# Tuning a minibinder against a bacterial Ada metal-binding domain

The binder covers a patch of leucine and aromatic side chains, rimmed by positively charged arginines and lysines. Helices, loops and a strand all contribute to this surface of the target, a bacterial Ada DNA repair metal-binding domain-containing protein.

Target sequence: MIQHSEIERLALYSKLKNAEILFAGNQKLRIYGRLNCTSGKRMLKKNRVFFRNEAEALALQYRPCGHCMKSAYLKWKNATT

Starting 65-residue minibinder: PEQAFFIAELALEDENEENIEIAIDMILDLLKGKEKEYWYQVIDILSKNSKKFKKYIKRIKKKMQ

The two are predicted to dock like this:
């Protein structure tokens, strides 16, 4: 997990270009989603984190975004009840 | 293509022009061989601050041809 507030900007560009970051998350809400999520655009930089893949986010107990990952969110919701 | 769009969003907030140049080069590499629709979406993102990004928008449009 990489914190947006702590990563060097050029390192972030490089990781994005090389597909070493595929998901973003909100560490305060513990929600993860796709990089193009419109709800993620309103997220403060201090709350934003990055994940290599979905498995990393799930292992850190982040839940899928109900907007950009609706199918994954429903599966997660049903599994935790 | 999502990476190119996200890099463009980050470049809008970047204050270092050297970093912006690098970001634009990476975006161009990512758009290479992609549909014109993706090129236009990057242009739309950068147009949120068209004054600051005017030369980069022109460069992207020129390479799209």
């Amino acid at each position: 997990m990489i914190q947006h507030s702590e990563i060097e900007r050029l390192a972030l560009y490089s990781k994005l270009k090389n597909a070493e970051i595929l998901f973003a998350g909100n560490q305060k809400l513990r929600i993860y989603g796709r990089l193009n999520c419109t709800s993620g655009k309103r997220m403060l930089k201090k709350n934003r984190v990055f994940f290599r893949n979905e498995a990393e986010a799930l292992a850190l107990q982040y839940r899928p975004c109900g907007h950009c990952m609706k199918s994954a969110y429903l599966k997660w919701k049903n599994a935790t009840t | 293509p999502e990476q190119a769009f996200f890099i463009a969003e980050l470049a809008l907030e970047d204050e270092n022009e050297e970093n912006i140049e690098i970001a634009i080069d990476m975006i161009l590499d990512l758009l290479k061989g992609k549909e014109k629709e993706y090129w236009y979406q990057v242009i739309d993102i950068l147009s949120k601050n068209s004054k600051k990004f005017k030369k980069y928008i022109k460069r992207i449009k020129k390479k799209m041809q």

The binder's first helix lays Phe6, Ile7 and Leu10 across the patch, while its second helix rests against target residues including Tyr13 and Lys17. Every structure and binding effect described here comes from computation rather than measurement. Each variant is built from, and compared with, the best design so far, called the parent sequence.

## Variant 1

Changing binder Glu9 to Gln and Leu30 to Met is predicted to be tolerated, with no clear gain, so the parent sequence stays. In the first helix, Glu9 forms a salt bridge with target Lys41, which neutral Gln only brushes. In the second, Met rests on target Lys17 as Leu does. The salt bridge therefore seems dispensable.

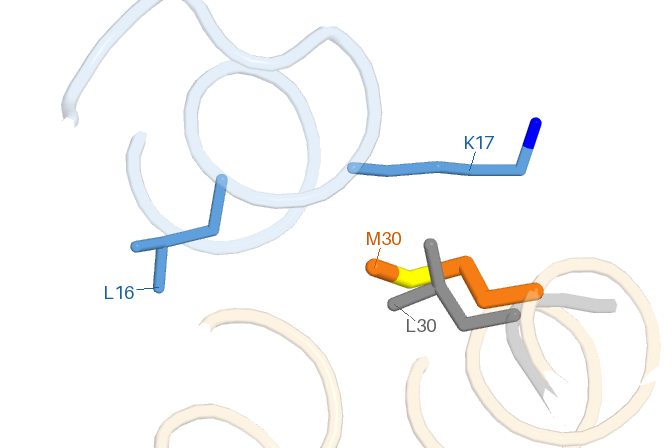
Binder Leu30 to Met, with the old side chain in gray, the new one in orange, and target Leu16 and Lys17 in blue. Each close-up shows one of several predicted models, with close polar atoms joined by dashes; a bond that most other predictions lack is treated as absent in the text.

## Variant 2

Together, Glu9 to Asp, Met26 to Ile and Leu28 to Ile are predicted to be advantageous, and all enter the parent sequence. Asp9 preserves the salt bridge to target Lys41. In the second helix, Ile26 stays against target Tyr13 and Lys17 but leaves Ser14, and binder Asp29 loses its pairing with Lys17. Position 28 has no lasting target contact before or after. These contacts do not explain the gain.

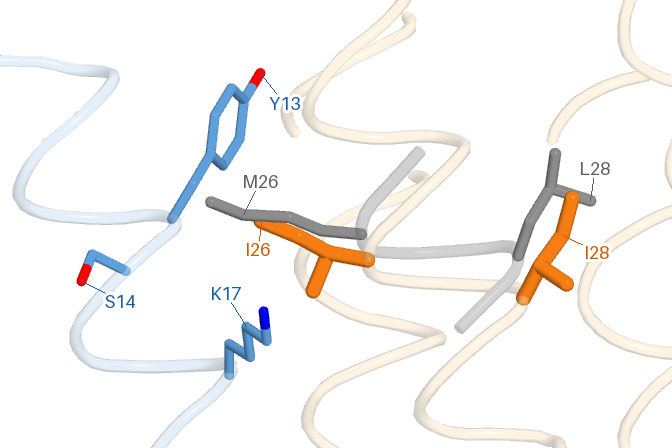
Binder Met26 to Ile and Leu28 to Ile, with target Tyr13, Ser14 and Lys17.

## Variant 3

Glu2 to Lys with Asp9 to Gly is predicted to be severely damaging. In the parent sequence, Glu2 lies against the target loop carrying Arg34 and Asn36 and forms a salt bridge with the arginine. Lys puts a positive charge there instead, while Gly9 gives up the bridge to target Lys41. Repulsion and a more flexible first helix could both contribute.

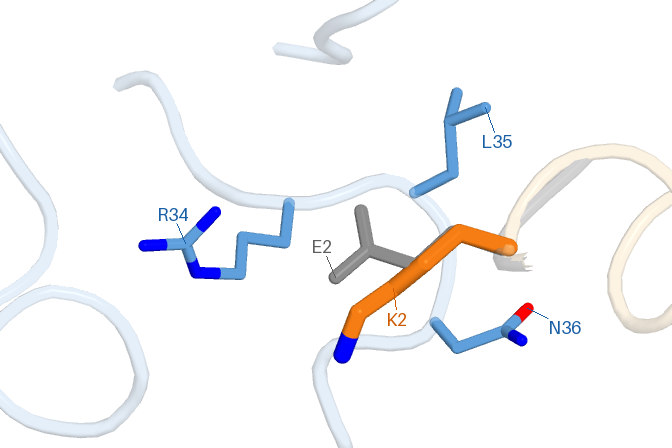
Binder Glu2 to Lys, with target Arg34, Leu35 and Asn36.

## Variant 4

Substituting binder Leu10 to Gln and Ala11 to Glu is predicted to be highly damaging. Leu10 nestles among target Arg9, Leu12 and Tyr13, with a backbone hydrogen bond to Arg9, whereas Ala11 only grazes Tyr13. The variant cannot be placed reliably on the target, so its contacts are unknown. A polar amide plausibly suits the leucine's greasy site poorly, though Glu11 may share responsibility.

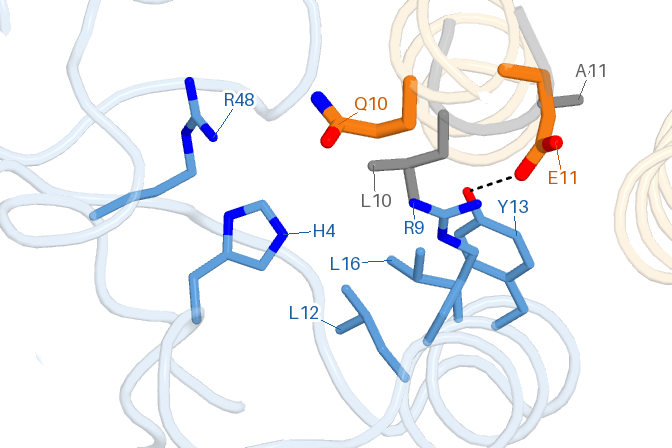
Binder Leu10 to Gln and Ala11 to Glu, with target residues including Arg9, Leu12 and Tyr13.

## Variant 5

The variant carrying Glu2 to His and Leu10 to Val is predicted to be damaging. His2 hydrogen-bonds to target Asn36 but lacks the salt bridge to Arg34. Val10 still meets target Arg9, Leu12 and Tyr13, without the backbone hydrogen bond, and binder Asp14 now also leans on Arg9. Keeping position 10 hydrophobic may limit the harm.

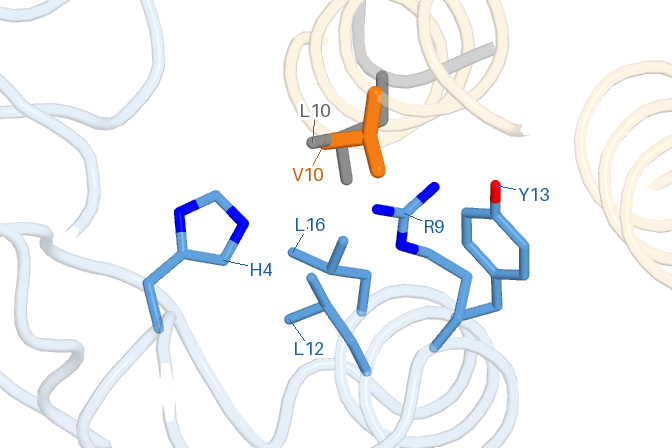
Binder Leu10 to Val, with target residues including Arg9, Leu12 and Tyr13.

## Variant 6

Glu2 to Asp and Gln41 to Arg are predicted to be advantageous, giving a new parent sequence. Asp2 retains the salt bridge with target Arg34 and adds a hydrogen bond to Asn36. In the binder's third helix, Arg41 just reaches that asparagine, where Gln has no steady contact. The added hydrogen bond is a plausible cause, but neither substitution is tested alone.

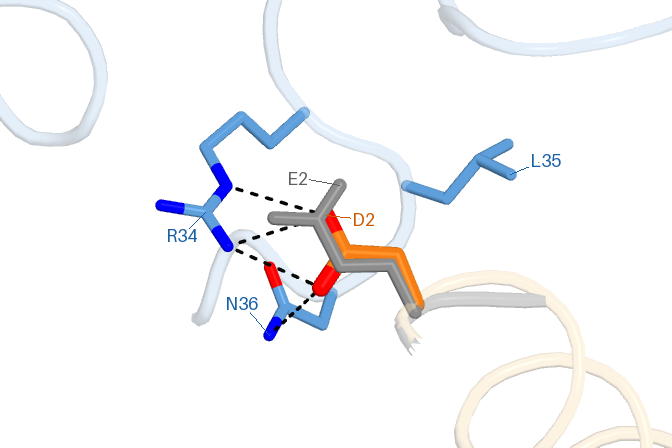
Binder Glu2 to Asp, with target Arg34, Leu35 and Asn36.

## Variant 7

Combining Phe6 to His with Ala23 to Gly is predicted to be strongly damaging. His6 touches the same target residues as Phe, namely Leu16, Leu35 and Phe50, but its smaller, more polar ring probably suits them less well. In the second helix, Gly23 lacks the methyl group that rests on target Tyr13 and may also loosen the helix.

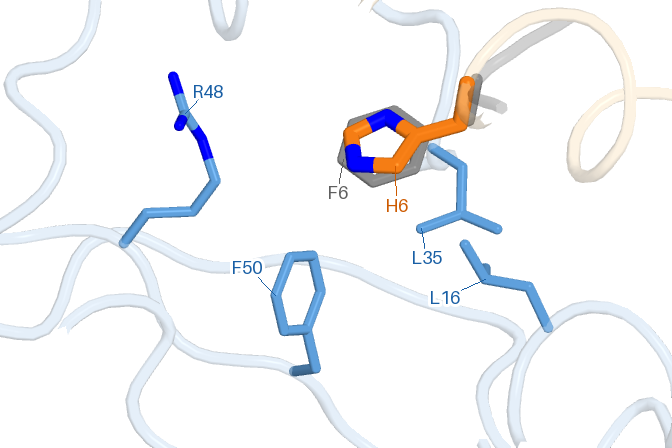
Binder Phe6 to His, with target Leu16, Leu35, Arg48 and Phe50.

## Variant 8

Phe6 to Lys, made alongside Asn19 to Asp, is predicted to be severely damaging. Lys6 occupies the phenylalanine's hydrophobic site and brings positive charge near target Arg48. Binder Asp2 also loses its bridge to target Arg34, and binder Leu10 its packing against target Arg9. Asp19, like Asn, touches the target's own Leu10, making position 6 the likelier cause.

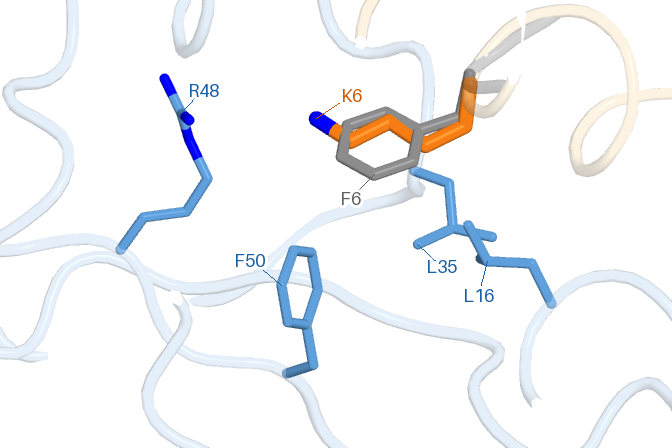
Binder Phe6 to Lys, with target Leu16, Leu35, Arg48 and Phe50.

## Variant 9

As a set, binder Gln3 to Leu, Leu10 to Gly and Leu30 to Glu are predicted to be highly damaging. In the parent sequence, Gln3 lies on target Leu16 and Leu30 only skims target Lys17. No dependable model of the new complex emerges. Removing the side chain at binder position 10 probably leaves a hole in the interface, although the other substitutions may matter too.

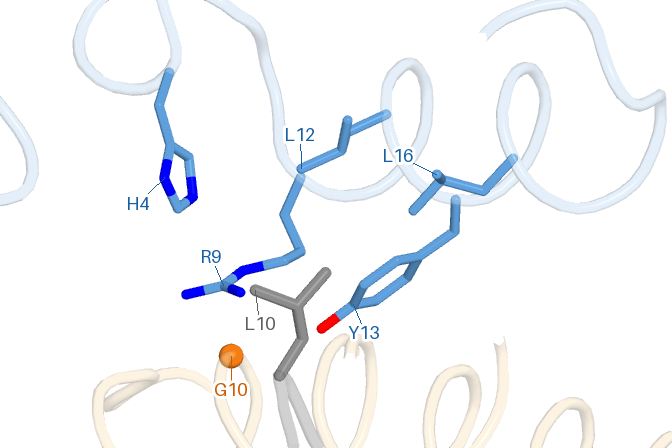
Binder Leu10 to Gly, with target residues including Arg9, Leu12 and Tyr13.

## Variant 10

Asp2 to Glu with Ala4 to Val is predicted to be advantageous, and both are carried forward. The restored Glu2 makes a backbone hydrogen bond to target Asn36 but lacks the aspartate's bridge to Arg34. Neither Ala4 nor Val4, in the first helix, engages the target steadily. The contacts leave the gain unexplained, and they suggest that this bridge is optional.

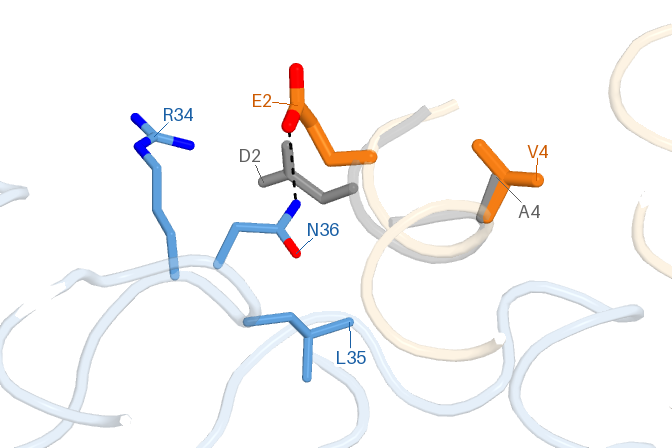
Binder Asp2 to Glu and Ala4 to Val, with target Arg34, Leu35 and Asn36.

## Variant 11

Introducing Glu2 to Arg and Ala11 to Lys is predicted to be strongly damaging. The original residues sit by target Asn36 and Tyr13, respectively, but the variant's placement is too uncertain to assign contacts. Both substitutions add positive charge, which this basic surface would be expected to repel.

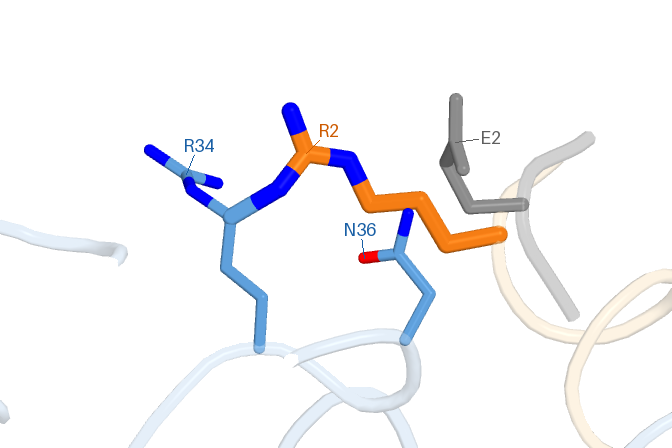
Binder Glu2 to Arg, with target Arg34 and Asn36.

## Variant 12

Gln3 to Tyr and Ile22 to Val are predicted to be severely damaging. Where Gln3 sits firmly on target Leu16, the bulkier Tyr makes only glancing contact with Leu16, Ala19 and Leu35. In the second helix, Val22 keeps the isoleucine's contact with target Leu10. Either a poorly seated ring or the smaller valine could be responsible.

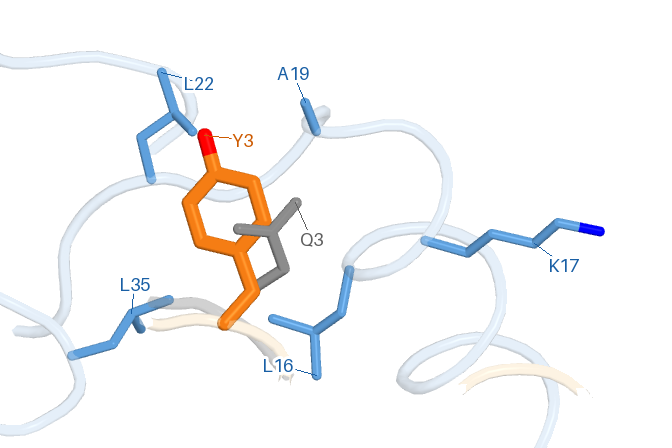
Binder Gln3 to Tyr, with target residues including Leu16, Ala19 and Leu35.

## Variant 13

Paired with Glu18 to Lys, Gln3 to Tyr is predicted to be highly damaging. Tyr3 merely grazes target Leu16 and Leu35. Position 18, in the second helix, has no stable target contact with either side chain. Suspicion falls on the tyrosine, though a charge reversal can act at a distance.

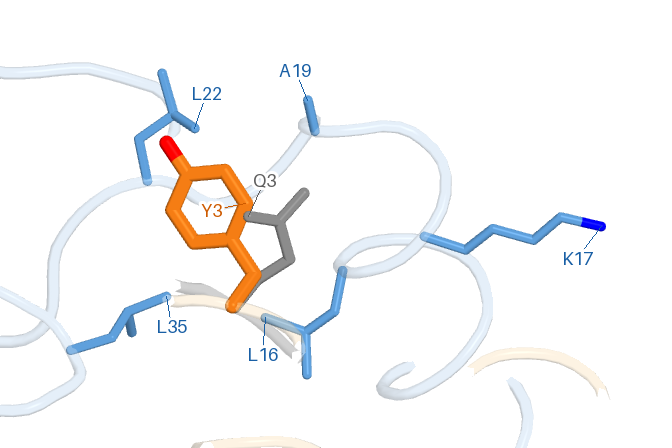
Binder Gln3 to Tyr, with target residues including Leu16 and Leu35.

## Variant 14

Gln3 to Tyr together with Glu37 to Lys is predicted to be strongly damaging. Here Tyr3 does settle on target Leu16, as Gln does, and position 37 in the third helix stays clear of the target, so contacts offer no explanation. Still, a large loss with three different partners points to the shared tyrosine.

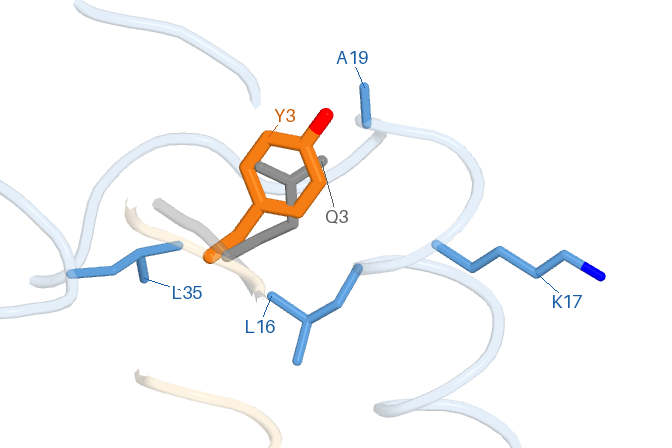
Binder Gln3 to Tyr, with target Leu16, Lys17, Ala19 and Leu35.

## Variant 15

The combination of Asp9 to Trp and Asn19 to Glu is predicted to be advantageous and joins the parent sequence. By this stage Asp9 hardly reaches target Lys41, whereas Trp lies against both Lys41 and Arg48, long cationic side chains that suit an aromatic face. Glu19 keeps the contact with target Leu10 and extends to Arg9. Either enlarged contact could account for the gain.

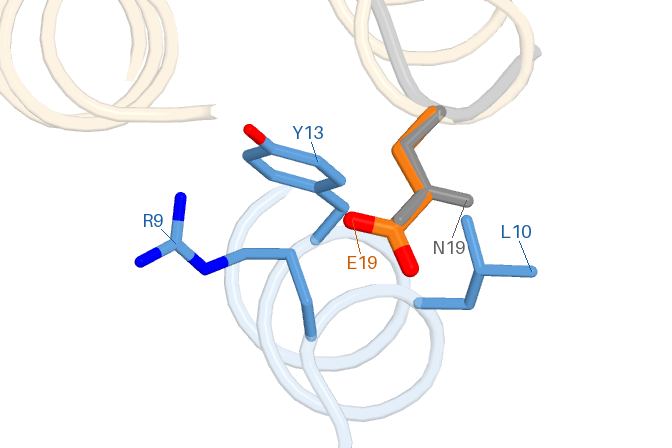
Binder Asn19 to Glu, with target Arg9, Leu10 and Tyr13.

## Variant 16

With Glu2 to Arg, Glu19 to Arg and Leu30 to Glu, the effect is predicted to be severely damaging. Arg2 sits near the like charge of target Arg34, and binder positions 2 and 6 lose their backbone hydrogen bonds to target Asn36. Arg19 still touches target Arg9 and Leu10, while position 30 still only skims target Lys17. Repulsion from the basic rim is a reasonable inference.

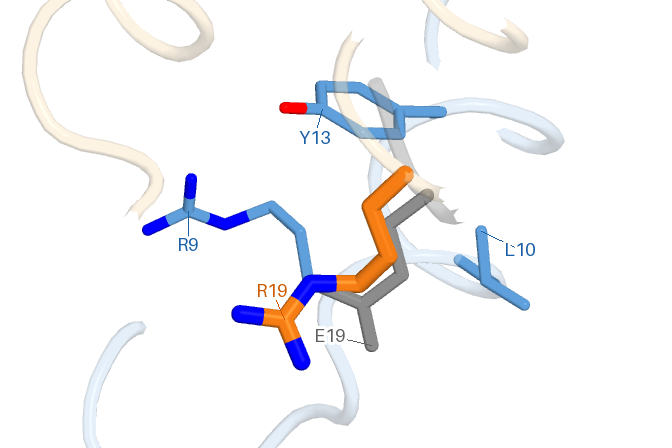
Binder Glu19 to Arg, with target Arg9, Leu10 and Tyr13.

## The resulting design

Variant 15 is the best overall, with a confidently modelled interface and a large predicted advantage over the start. It carries Ala4 to Val, Glu9 to Trp, Asn19 to Glu, Met26 to Ile, Leu28 to Ile and Gln41 to Arg.

Final sequence: PEQVFFIAWLALEDENEEEIEIAIDIIIDLLKGKEKEYWYRVIDILSKNSKKFKKYIKRIKKKMQ

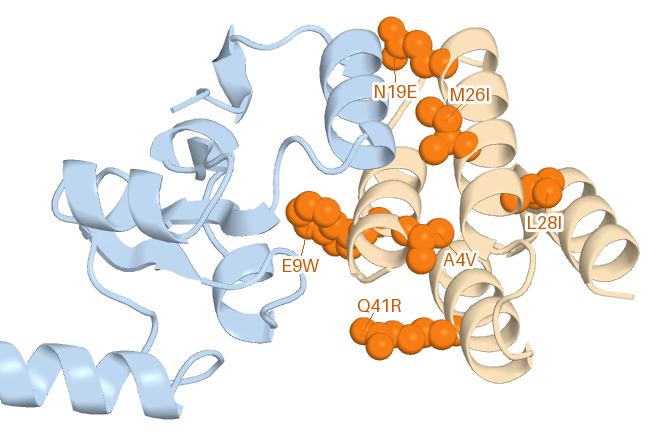
The final complex, with the target in pale blue, the binder in pale orange and side chains that differ from the start as orange spheres.

## What this target wants from a binder

The predictions favor a hydrophobic center: binder Phe6 against target Leu16, Leu35 and Phe50, and binder Leu10 against target Arg9, Leu12 and Tyr13. Binder Ile7, Ala23 and Ile26 add nonpolar cover around that tyrosine.

At the rim, they favor Glu or Asp at binder position 2, Gln at 3, and Trp at 9 together with Glu at 19. Binder Asp14, never varied, pairs with target Arg9. Because substitutions always come in groups, these individual preferences remain inferences.

The predictions argue against positive charge at binder position 2, polar or smaller side chains at 6 and 10, Tyr at 3, and glycine within the contacting helices.